The target is the archaeal large ribosomal subunit protein eL18.

Target sequence: MKTNPQLNQLIKILKEKAYQEQTPLWKDLARRLEKPTRNQAEVNISRINRHTSEDEIVLVPGKVLGSGSLDHKVQVAALDFSKQAEEKIKSAGGKCLDINLLMEENPQGSRIRIIE

Starting binder sequence: NIIIEIIKIAIRIVTMISRYVFNMLEEVEEEEEHHHHHHHEEEEEEMEMLQMMLRMLGAMERFLYRLLRAAQQ

All structures and effects of sequence changes described here are computed predictions, not measurements.

The first change, F22K in helix 1 of the binder, is predicted to impair binding. F22 lies against K12, K15, E16 and Y19 of the target, whereas the lysine variant cannot be placed with confidence. Lysine probably suits this site poorly because it replaces a broad nonpolar ring with a positive charge beside two target lysines. The starting design remains the running best.

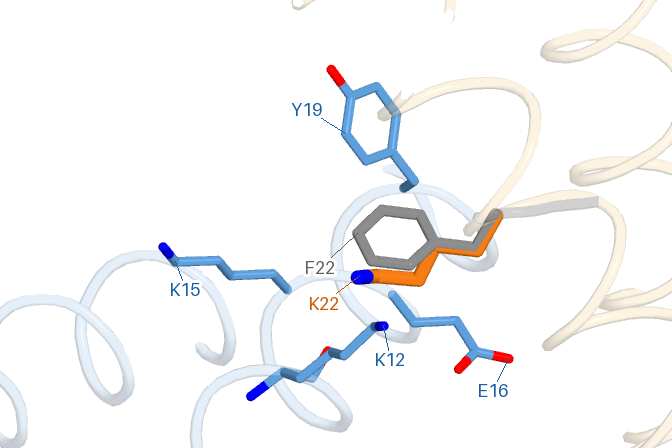
F22K, overlaid on the earlier pose, is shown with the old side chain in gray, the new one in orange and target K12, K15, E16 and Y19 in blue. Each close-up shows one of several predicted models, with close polar atoms joined by dashes; the text follows the consensus of the predictions, so the two can differ.

In helix 2, G58N is computed to be unfavorable. The glycine only grazes target Q20 and E21, and with asparagine no reliable pose emerges. The absence of a side chain may be what lets the helix approach the target here, so G58 stays.

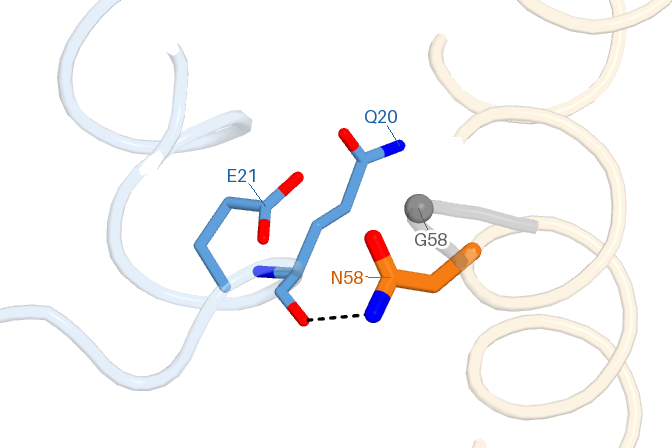
G58N is shown beside target Q20 and E21.

With R55Q, also in helix 2, predicted binding is essentially unchanged. Arginine and glutamine both rest against target Q22, which suggests that this contact does not need a positive charge. The change is not kept.

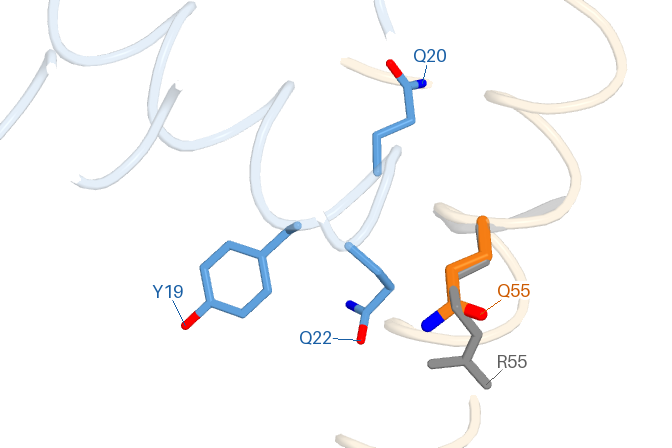
R55Q is shown with target Y19, Q20 and Q22.

T15K, in helix 1, is predicted to improve binding. The threonine makes only marginal contact with target E16, while the longer, positively charged lysine reaches target E104 and forms a salt bridge. This new charge pair is the likely source of the gain, and the variant becomes the running best.

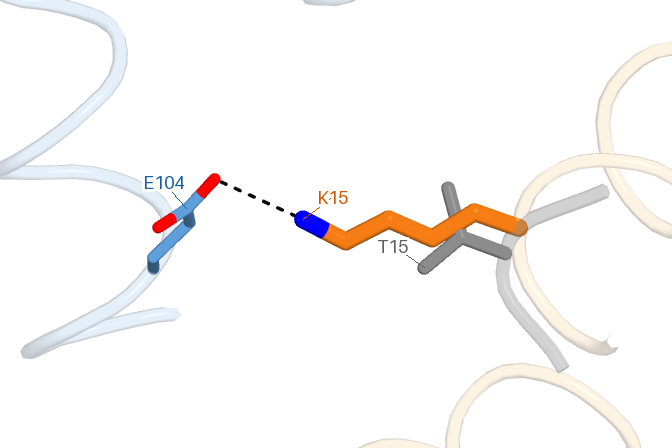
T15K is shown with target E104.

Predicted affinity decreases sharply with F22V. The ring that spans target K12, K15, E16 and Y19 is removed, and the binder no longer docks convincingly. Valine is nonpolar, but it is short and its branched shape is less suited to a helix. Taken with F22K, this suggests that the site needs the reach and flat surface of the ring, and F22 is retained.

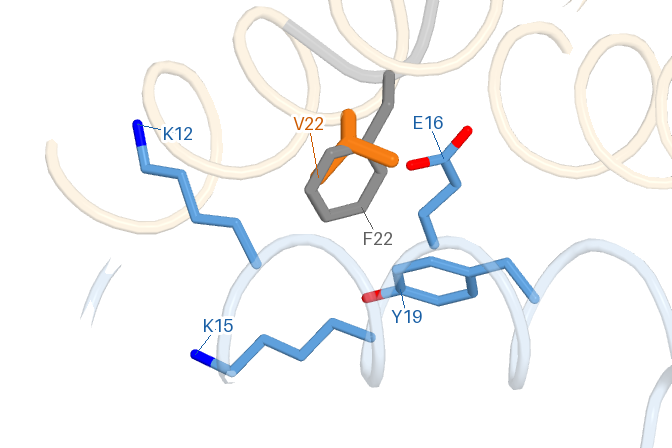
F22V is shown among target K12, K15, E16 and Y19.

Y65F, toward the end of helix 2, is predicted to boost binding. In the running best the tyrosine just brushes target E104, whereas phenylalanine packs against it, and binder R19 gains a contact with target K12. Removing the hydroxyl may let the ring settle closer to the nonpolar stem of the glutamate. Y65F joins T15K in the running best.

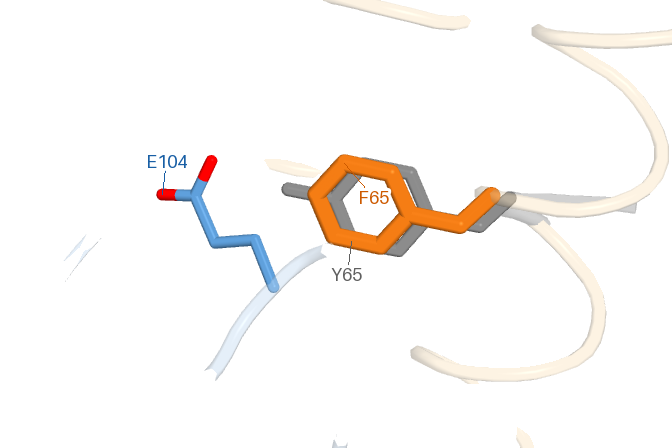
Y65F is shown next to target E104.

H35N leaves predicted binding about the same. This position lies in the loop between the binder's helices, where neither histidine nor asparagine makes a lasting contact with the target. The running best keeps H35.

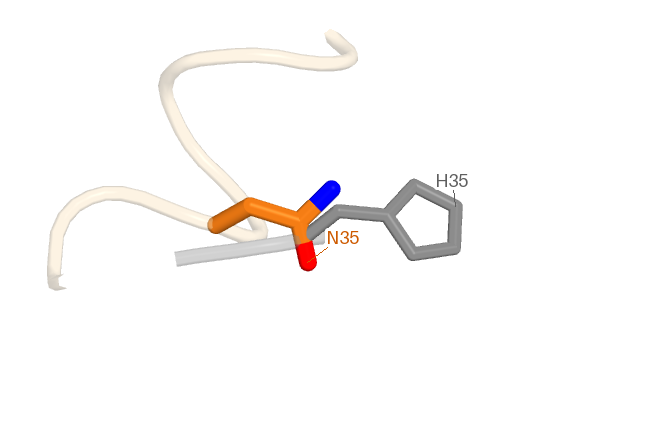
H35N is shown with the old binder overlaid on the new pose and no target residue near enough to draw.

The helix 1 change E26Y is computed to be strongly unfavorable. E26 forms a salt bridge with target K12, and the uncharged tyrosine finds no stable contact in its place. Packing is also lost between binder R19 and target K12, and between binder F65 and target E104. The salt bridge may therefore help to position more than its immediate neighbors, and the change is discarded.

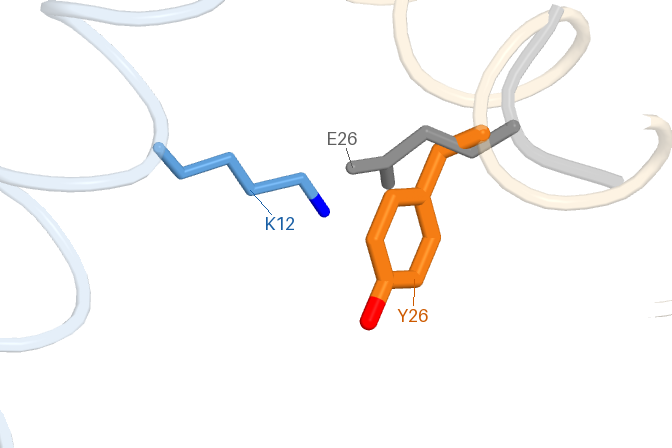
E26Y is shown with target K12.

With E61L, in helix 2, predicted affinity increases greatly. The glutamate forms a salt bridge with target K17, while leucine only skims target Q20. Elsewhere, binder S18 gains a hydrogen bond to target E16 and binder R19 gains a backbone hydrogen bond to the same residue, although binder L54 loses its packing against target Q20.

Leucine's own contact is too light to explain so large a gain. One possibility is that the glutamate pays more for leaving water than its salt bridge returns, and that replacing it lets helix 1 sit better. The running best now carries T15K, E61L and Y65F.

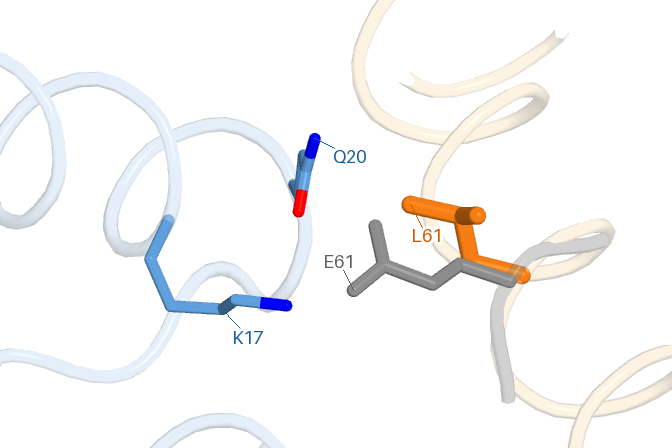
E61L is shown with target K17 and Q20.

At the neighboring position, R62H is predicted to diminish binding. Arginine forms a salt bridge with target E21 and lies along E21, P107 and Q108. Histidine hydrogen bonds to E21 and still packs against E21 and P107, but the salt bridge and the Q108 contact are gone. A shorter, mostly neutral side chain apparently does only part of the job, so R62 stays.

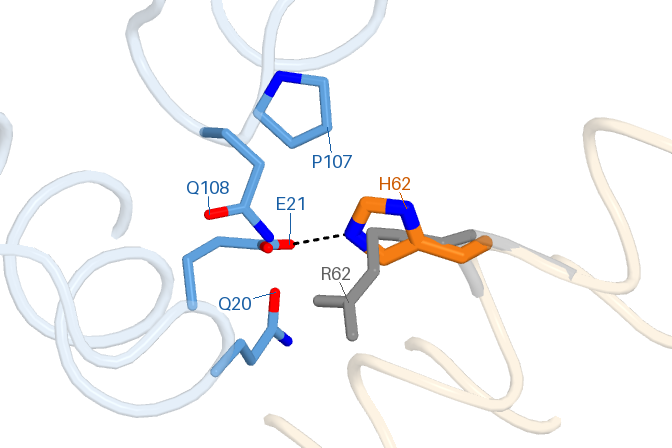
R62H is shown with target Q20, E21, P107 and Q108.

Q51R, in helix 2, is computed to be neutral. Both side chains lean on target Y19, probably through their methylene groups, and the added charge brings no evident benefit. The change is not carried forward.

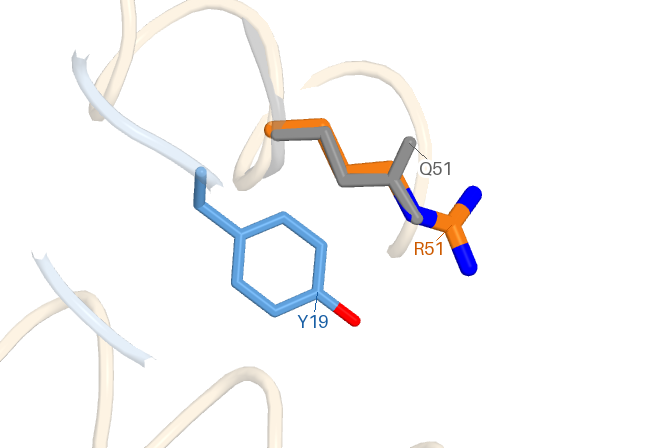
Q51R is shown beside target Y19.

Predicted binding is unchanged by F63M. Although this helix 2 position directly follows R62, neither phenylalanine nor methionine engages the target consistently. Being next to a contact residue in sequence means little in a helix, where successive side chains point in different directions. F63 is retained.

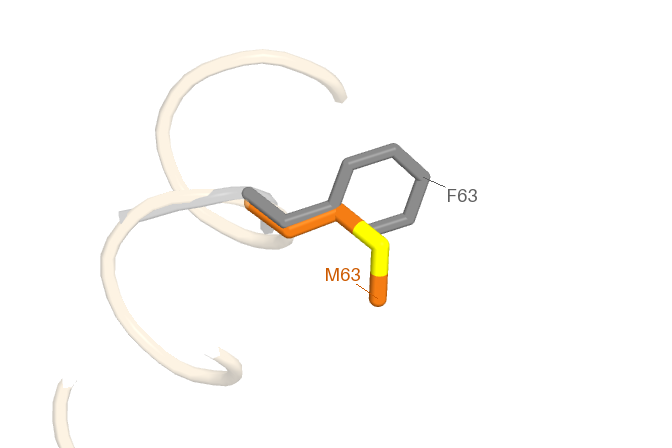
F63M is shown with no target residue near enough to draw.

L54W, in helix 2, is predicted to impair binding severely. Leucine sits against target Y19, whereas the tryptophan variant has no dependable binding pose. The much larger indole ring probably cannot fit without pushing the two proteins apart, and the running best keeps L54.

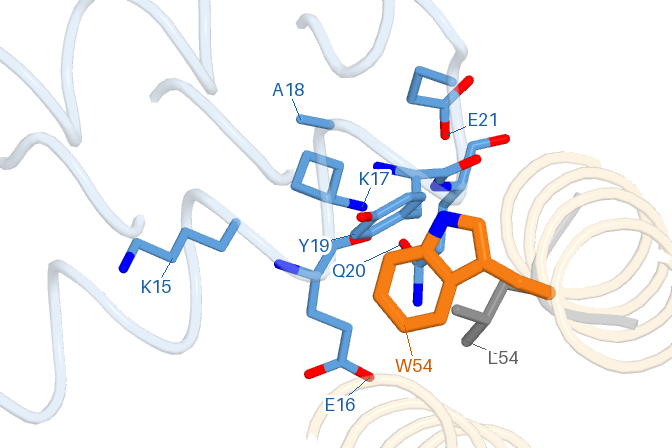
L54W, overlaid on the earlier pose, is shown with target residues K15 through E21, including Y19.

In helix 1, R19H has little effect on predicted binding. Arginine makes a salt bridge and a backbone hydrogen bond with target E16. Histidine preserves the backbone bond and trades the salt bridge for another hydrogen bond and packing against E16. These new contacts appear to compensate, but they offer no advantage, so R19 remains.

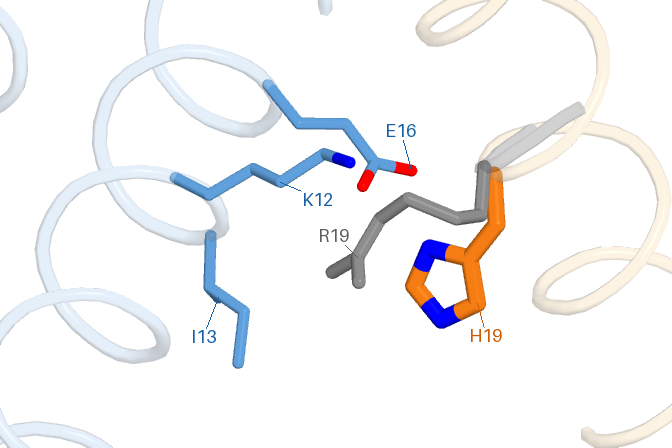
R19H is shown with target K12, I13 and E16.

Predicted binding is reduced by E26W. The salt bridge to target K12 disappears, and tryptophan offers only a glancing contact with target K15. Since tyrosine is also unfavorable here, the likely requirement is a negative charge, which neither aromatic residue supplies. E26 is kept.

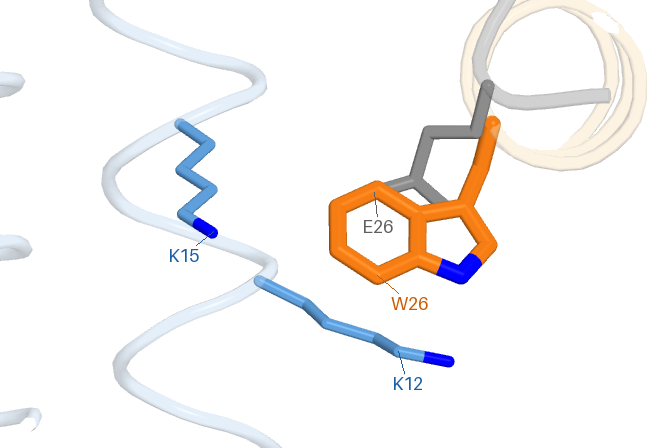
E26W is shown with target K12 and K15.

R55Q, made this time in the current running best, is again computed to be neutral. R55 now hydrogen bonds to target Q22 as well as packing against it, and glutamine retains only the packing. That hydrogen bond thus seems to add little, and the running best stands.

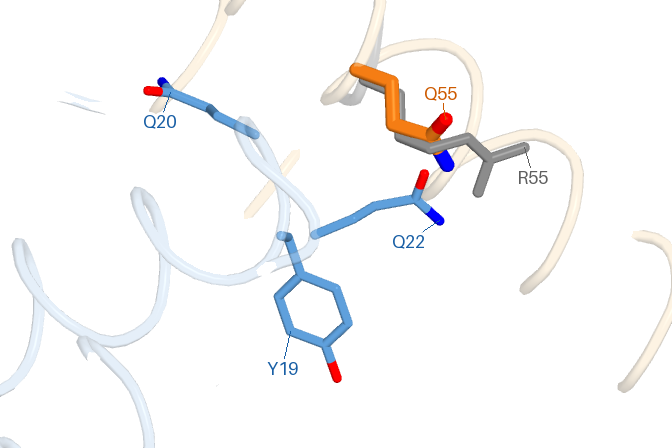
R55Q is shown near target Y19, Q20 and Q22.

The best design overall combines T15K, E61L and Y65F. Its predicted binding is greatly improved over that of the starting design, and its interface is modelled with confidence.

Final binder sequence: NIIIEIIKIAIRIVKMISRYVFNMLEEVEEEEEHHHHHHHEEEEEEMEMLQMMLRMLGAMLRFLFRLLRAAQQ

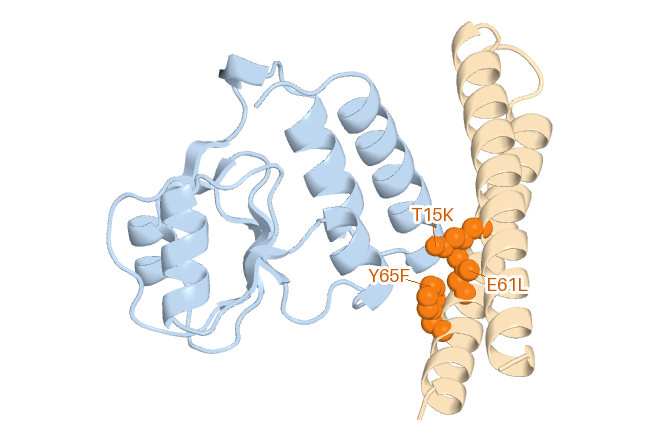
The final complex is shown with the target in pale blue, the binder in pale orange and the side chains changed by T15K, E61L and Y65F as orange spheres.

The predictions favor a binder that covers the target's helical stretch from K12 to E21 with closely fitted side chains and places complementary charges around them. At the center, they favor phenylalanine at binder position 22, leucine at 54 and glycine at 58. Target Y19 is surrounded by binder F22, L25, Q51 and L54 and hydrogen bonds to binder E29. Binder S18 adds hydrogen bonds to target E16 and Q20, as binder N23 does to target K12, although the roles of S18, N23, L25 and E29 are untested by any variant.

Around this center, the favored charge pairs are binder E26 with target K12, binder R62 with target E21, and binder K15 with target E104. Not every salt bridge is worth keeping, since leucine is strongly preferred to glutamate at binder position 61. Phenylalanine is preferred to tyrosine at 65, though neither L61 nor F65 is among the main contacts of the final complex. Binder positions 19, 51 and 55 tolerate the polar replacements tried, which keep the same target partners, and the changes at 35 and 63, which lack stable target contacts, make little difference. The predictions argue against lysine or valine at 22, added bulk at 54 or 58, an aromatic ring in place of the acid at 26, and histidine in place of the long, charged arginine at 62.